# Molecular recognition at a helical face of a DUF3077 protein

A tyrosine stands among the leucines and alanines on one helical face of the target, a DUF3077 domain-containing protein. In the starting design, a 76-residue minibinder, helix 2 gathered around this ring while helix 1 ran along the neighbouring, largely nonpolar surface. All structures were models, and the effect of each change on binding was computed rather than measured.

Target sequence: MKKIVPDPPLSPTCSRAFGECPTHPPLFSVNADIDPHSALVHTSMFLRCAYESAQQSLSPDSDTNCFPWLTMHAVEAAKGLVDALLEGLEQEGWKQPMS

Starting binder: SESLIKLIILIWKLASFMGVFAKIQPLASIMKERAKENGDEDAEELAEEIMKEQFEEMKEFMEEEEEELEELEEED

Predicted structure:
């Protein structure tokens, strides 16, 4: 009775460009057709790396501090991956109804 | 089950929030470096406080997402 609704399958990624700013177009792209579980694992890893990098950026002896920039790049990569996943799901007919 | 889709949406929310935070981090770092070069200790301390506040907000958001995941777990 309940539990008849099937779970939606995960779809491979769509191609998704990222790493742009006002002075240049996107530097990177998530490739299409990446296994969705691999994309999720790497998304999680980038977010963890970004958290640790942000924590390191608070170090008092960071005169030439790369960690704020690493944090930005790691978050942008994670966002690109999860956006590519969500777009892949949308292409398979997982569409938000208009409301 | 819909738990996996909800997990992906939670990860998307986290990445989107961290994206706002992440754009401020390099700017605050530049402000800190400029303040050091000018010998402006008050500006240097302000830049450090901005970076710390942004990290604390990220940490708090991650803790809220963890609580939301626990609420998704059913008793039955």
């Amino acid at each position: 009775m309940k539990k008849i609704v099937p779970d939606p399958p995960l779809s491979p990624t769509c191609s998704r460009a990222f790493g742009e700013c006002p002075t240049h177009p996107p530097l990177f792209s998530v490739n299409a057709d990446i296994d969705p579980h691999s994309a999720l694992v790497h998304t999680s890893m980038f977010l963890r790396c970004a958290y640790e990098s942000a924590q390191q950026s608070l170090s008092p002896d960071s005169d030439t501090n790369c960690f704020p920039w690493l944090t930005m790049h790691a978050v942008e990569a994670a966002k690109g991956l999860v956006d590519a996943l969500l777009e892949g799901l949308e292409q398979e007919g997982w569409k938000q109804p208009m409301s | 089950s819909e738990s996996l889709i909800k997990l992906i949406i939670l990860i998307w929310k986290l990445a989107s929030f961290m994206g706002v935070f992440a754009k401020i981090q390099p700017l605050a770092s530049i402000m800190k470096e400029r303040a050091k070069e000018n010998g402006d200790e008050d500006a240097e301390e302000l830049a450090e406080e901005i970076m710390k506040e942004q990290f604390e907000e990220m940490k708090e958001f991650m803790e809220e997402e963890e609580e939301e995941l626990e609420e998704l777990e059913e008793e039955d």

Each variant was built on the best design so far, called the parent, and compared with it.

## Around the target's Y51

K32M+K59L was predicted to be deleterious. The binder's K32 had only grazed the target's S59, and methionine found no lasting partner. Leucine at binder position 59 lay against the target's Y51, as lysine had. Both changes removed a positive charge, but their effects could not be separated here.

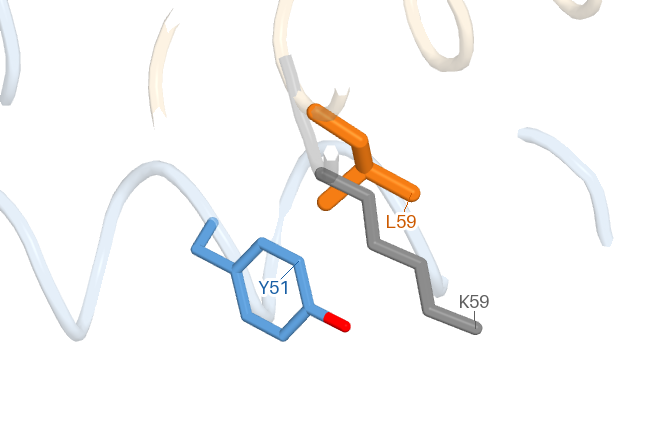
K59L beside the target's Y51, with the old side chain in gray, the new one in orange and the target in blue. Here and below, any dashes link polar atoms that lie close in one sampled model; the text follows the consensus of the predictions, so the two can differ.

For K23V+K59M, the predicted effect was strongly deleterious. No reliable pose emerged, so the new side chains could not be assigned contacts. The binder's K23 had made no steady contact with the target, whereas K59 had rested on Y51; either change might have been responsible.

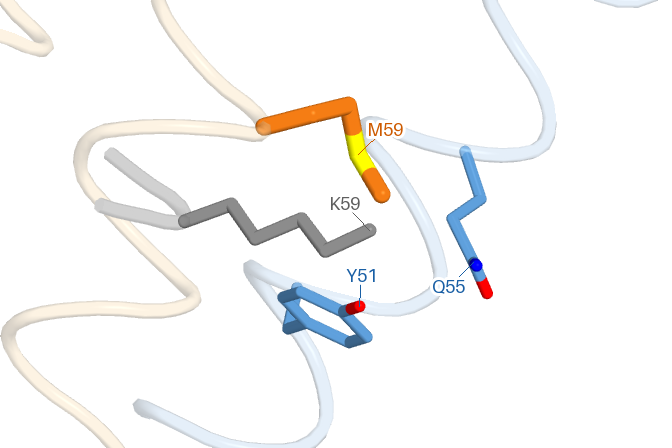
K59M with the target's Y51 and Q55.

E2Q+F55L was also computed to be deleterious. Binder position 2 had no steady partner in either form. On helix 2, leucine retained the phenylalanine's target neighbours, Y51, A54, Q55 and L58, and new packing appeared elsewhere. The contacts did not explain the result, although a leucine may cover this patch less fully than a flat ring.

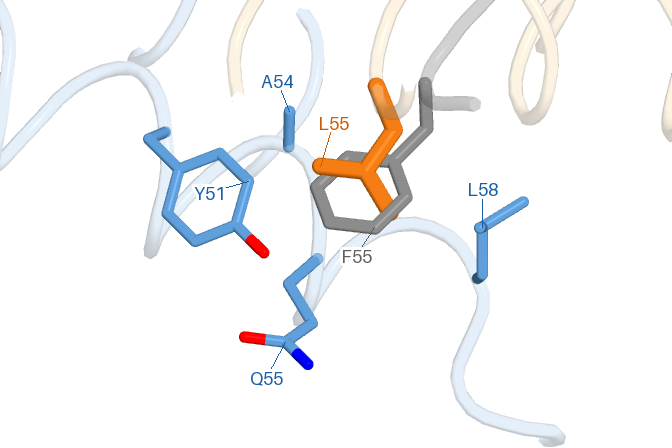
F55L among the target's Y51, A54, Q55 and L58.

K36R+M58R was predicted to be severely deleterious, and its placement on the target was uncertain. In the parent, the binder's K36 formed a salt bridge with the target's D63, and its M58 packed against Y51. Arginine conserved the charge at position 36 but introduced one at 58, perhaps a poor match for a nonpolar contact.

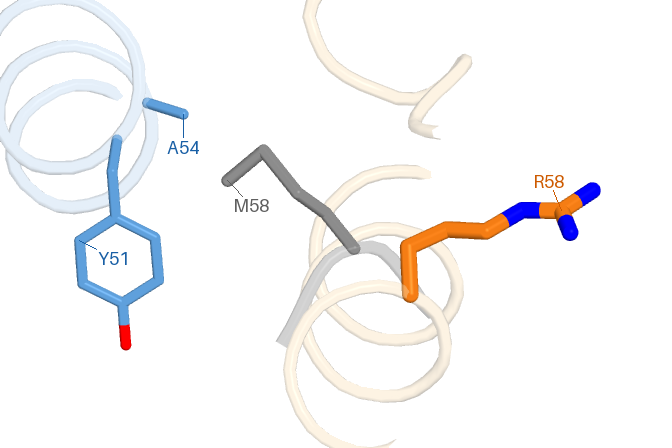
M58R near the target's Y51 and A54, with the variant laid onto the parent's pose.

K59L alone was deleterious in the prediction. Leucine again met the target's Y51, while on helix 1 the binder's L14 lost the target's L47. Lysine can lay its long, flexible chain across an aromatic ring and keep its charge in water, which a branched leucine may imitate poorly. The starting design remained the parent.

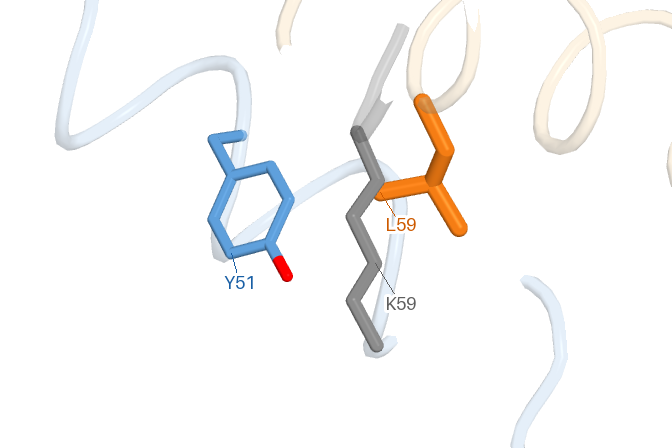
K59L against the target's Y51.

## The beginning of helix 1

L4M+I8F was predicted to be beneficial and became the parent. The binder's I8 had touched the target's L10, L40 and L86; phenylalanine kept these and reached V82, L85 and L89 as well. Methionine at position 4 retained the target's L10 and added H37. The larger ring plausibly filled this leucine-rich surface better, though neither change was tested alone. The gain came even as the binder's W12 lost its packing on L86 and its hydrogen bond to D83.

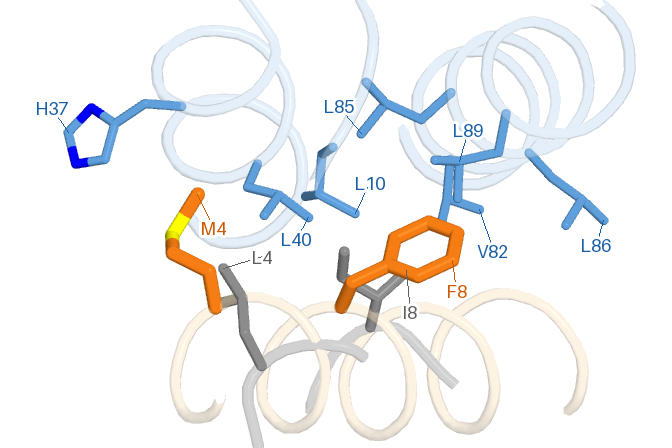
I8F and L4M with the target's L10, H37, L40, V82, L85, L86 and L89.

A15F, by prediction, was strongly deleterious. The binder's alanine had sat against the target's L47 and K79, and with phenylalanine there the complex had no dependable pose. The helix probably passed too close to the target to admit a ring.

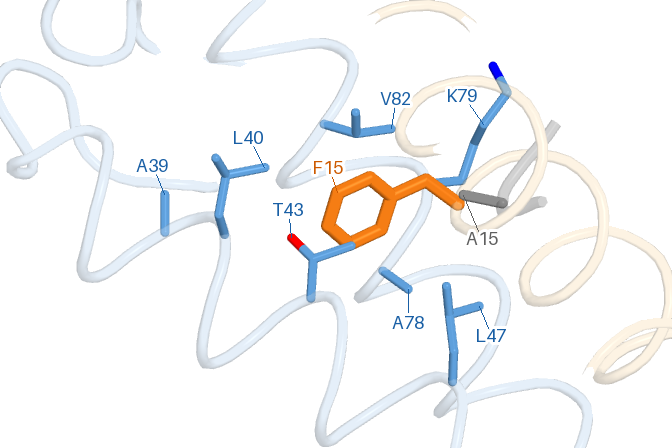
A15F amid the target's A39, L40, T43, L47, A78, K79 and V82, with the variant laid onto the parent's pose.

A15D was likewise expected to be highly deleterious. Aspartate formed a salt bridge with the target's K79, but contact with L47 disappeared and the binder shifted. Its M4 left the target's H37, and its F8 left L10 and L40. Together, the two substitutions suggested that position 15 suited a small, nonpolar side chain, and that an ion pair could not repay disrupted packing.

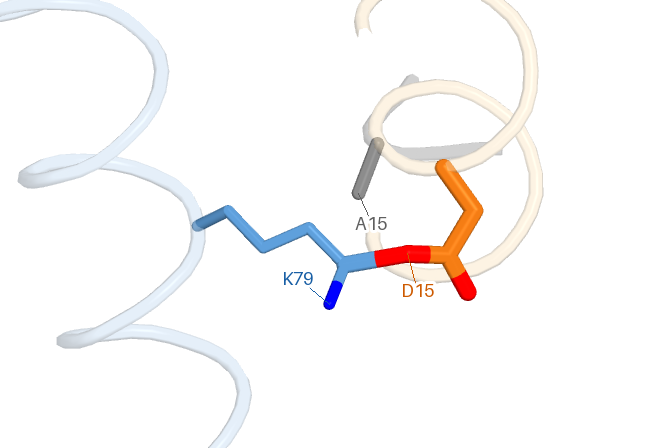
A15D beside the target's K79, with the parent laid onto the new pose.

## The far end of helix 1

P26V+E33Q was computed to be beneficial, and both changes were carried forward. Valine at binder position 26 covered the same target residues as proline, P68, W69 and M72, while position 33 made no steady contact before or after. Valine restored a backbone NH, which may have helped the helix, although the loss of charge at 33 could also have mattered. Elsewhere the binder's W12 regained its hydrogen bond to D83, and M18 and F21 picked up the target's A50 and A54, respectively. The binder's K23 lost its contacts, including a salt bridge to E76.

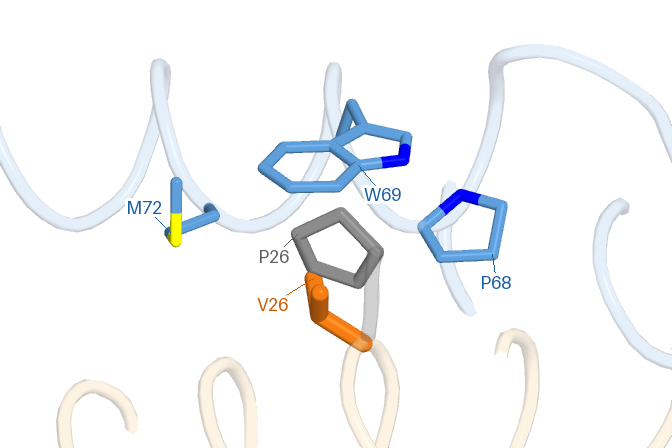
P26V against the target's P68, W69 and M72.

## The two helices beside Y51 and A54

The prediction for G19L+F55K was strongly deleterious, with no trustworthy pose. The binder's G19 had just brushed the target's V75, and its F55 had covered Y51, A54, Q55 and L58. Leucine may have crowded a close approach, or lysine may have brought charge into a packed patch; the pair did not distinguish these possibilities.

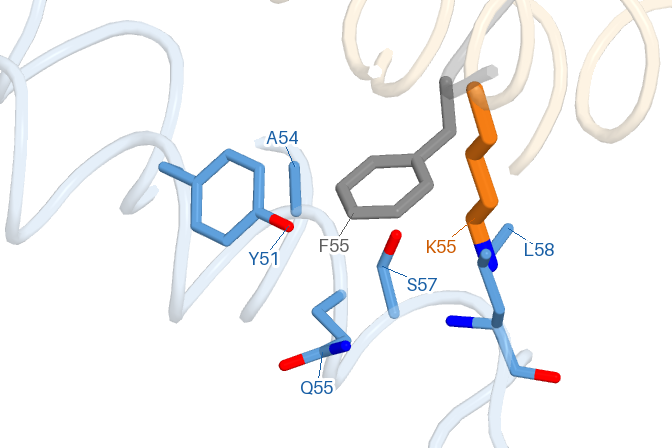
F55K near the target's Y51, A54, Q55, S57 and L58, with the variant laid onto the parent's pose.

S1D+M62T was predicted to be deleterious. Aspartate at the binder's N terminus skimmed the target's V5 and D7, where serine had no steady partner. Threonine at 62 scarcely reached Y51, on which methionine had packed. Reduced cover of the ring, or like charges meeting near D7, may have outweighed new contacts from the binder's M18 to Y51 and Q25 to S57.

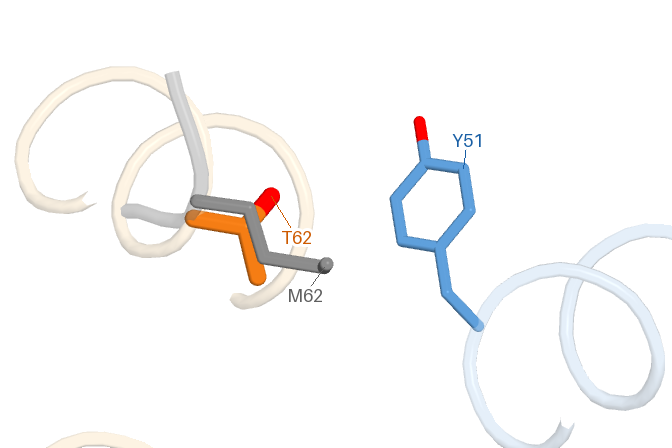
M62T beside the target's Y51.

With M4I+M18Y, the computed effect was severely deleterious. Isoleucine at binder position 4 lost the target's L10. Tyrosine at 18 kept V75 but gave up L47 and A50, and the binder's I11, A15 and F21 also lost partners, despite some gains elsewhere. A flexible methionine may have fitted each site better than its more rigid replacement.

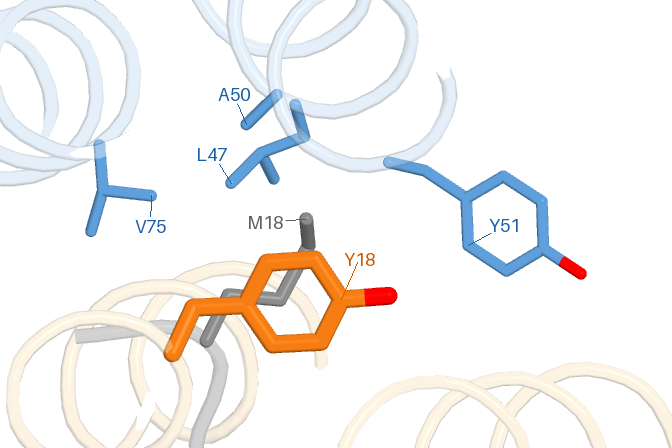
M18Y with the target's L47, A50, Y51 and V75.

S16N+F21M came out as deleterious in the modelling. Asparagine at binder position 16 made a hydrogen bond to the target's K79, which serine had only grazed, but methionine at 21 lost the phenylalanine's contact with A54. An exposed hydrogen bond competes with water, so it may have offered little in exchange.

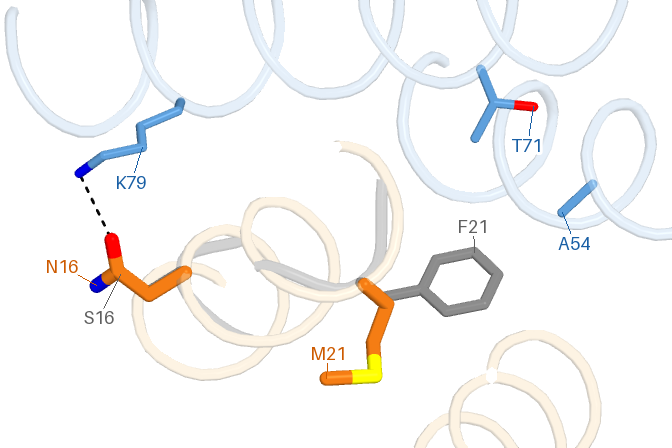
S16N and F21M with the target's A54, T71 and K79.

M51L+F55Y was predicted to be strongly deleterious. The binder's M51 had packed on the target's S57, whereas leucine made only glancing contact with S57 and L58. Tyrosine at 55 retained all of the phenylalanine's neighbours, and the binder's F21 lost A54 while other contacts formed. A shorter reach at 51 or an awkwardly placed hydroxyl at 55 may have contributed, but the contacts did not account for so large an effect.

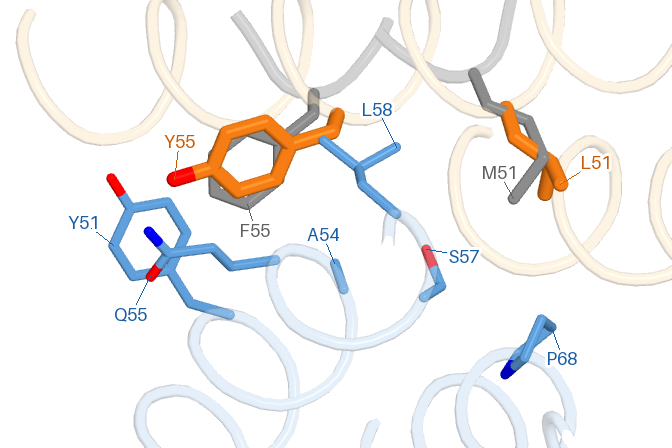
F55Y and M51L with the target's Y51, A54, Q55, S57, L58 and P68.

Q25L was predicted to be beneficial and was kept in the next parent. The binder's glutamine had hydrogen-bonded to the target's S57 in some models, but in the parent it made only slight contact with S57 and P68. Leucine packed against A54, P68 and T71, suggesting that this recess preferred a hydrocarbon to an amide. The binder's M18 and F21 released A50 and A54, while far along the helix I5 and I9 gained the target's W94, and I9 also reached P97.

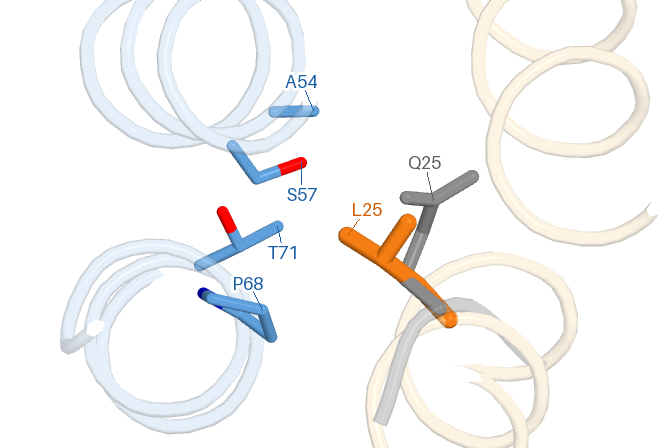
Q25L among the target's A54, S57, P68 and T71.

K59R+M62G was expected to be deleterious. Arginine at binder position 59 stayed on the target's Y51, but glycine at 62 had no side chain to replace the methionine's contact. Packing on the target's W94 and between the binder's A22 and V75 also disappeared. Glycine may have both uncovered the tyrosine and loosened helix 2, though its effect was not isolated.

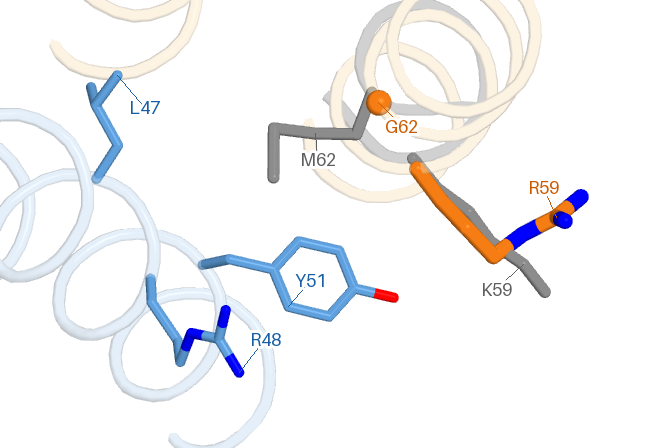
M62G and K59R with the target's L47, R48 and Y51.

## The whole interface

The best design carried L4M+I8F+Q25L+P26V+E33Q. It was predicted to bind far better than the starting design, and its interface was modelled with confidence.

Final binder: SESMIKLFILIWKLASFMGVFAKILVLASIMKQRAKENGDEDAEELAEEIMKEQFEEMKEFMEEEEEELEELEEED

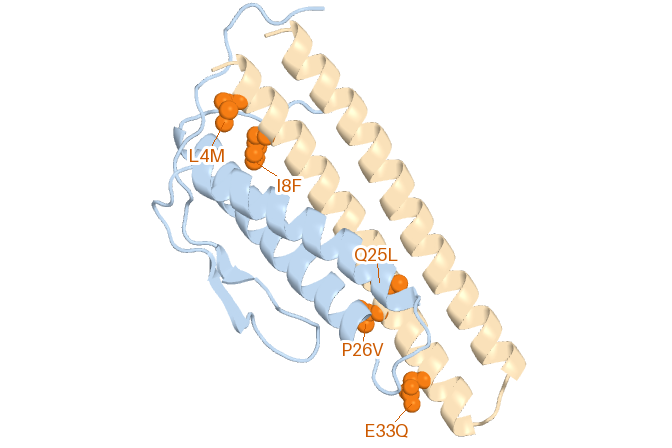
The final complex, with the target in pale blue, the binder in pale orange and the side chains that differ from the start as orange spheres.

The predictions favored continuous nonpolar packing along helix 1, sized to the space available. At one end, the binder's M4 and F8 covered the target's L10, with F8 extending over V82, L85, L86 and L89. The binder's W12, never varied, packed alongside and hydrogen-bonded to D83. In the middle, the preferred design had a small alanine at 15 and a flexible methionine at 18 against the target's L47. Farther on, aliphatic side chains at 25 and 26 met the surface around the target's P68.

On helix 2, the predictions favored keeping phenylalanine at 55, lysine at 59 and methionines at 58 and 62, on or beside the target's Y51, along with methionine at 51 against S57. Most of that evidence came from paired changes. The clearest things to avoid were bulk or negative charge at binder position 15 and leucine at 59. More tentatively, the models disfavored shortening the side chains around the tyrosine or giving up nonpolar packing for a new polar contact.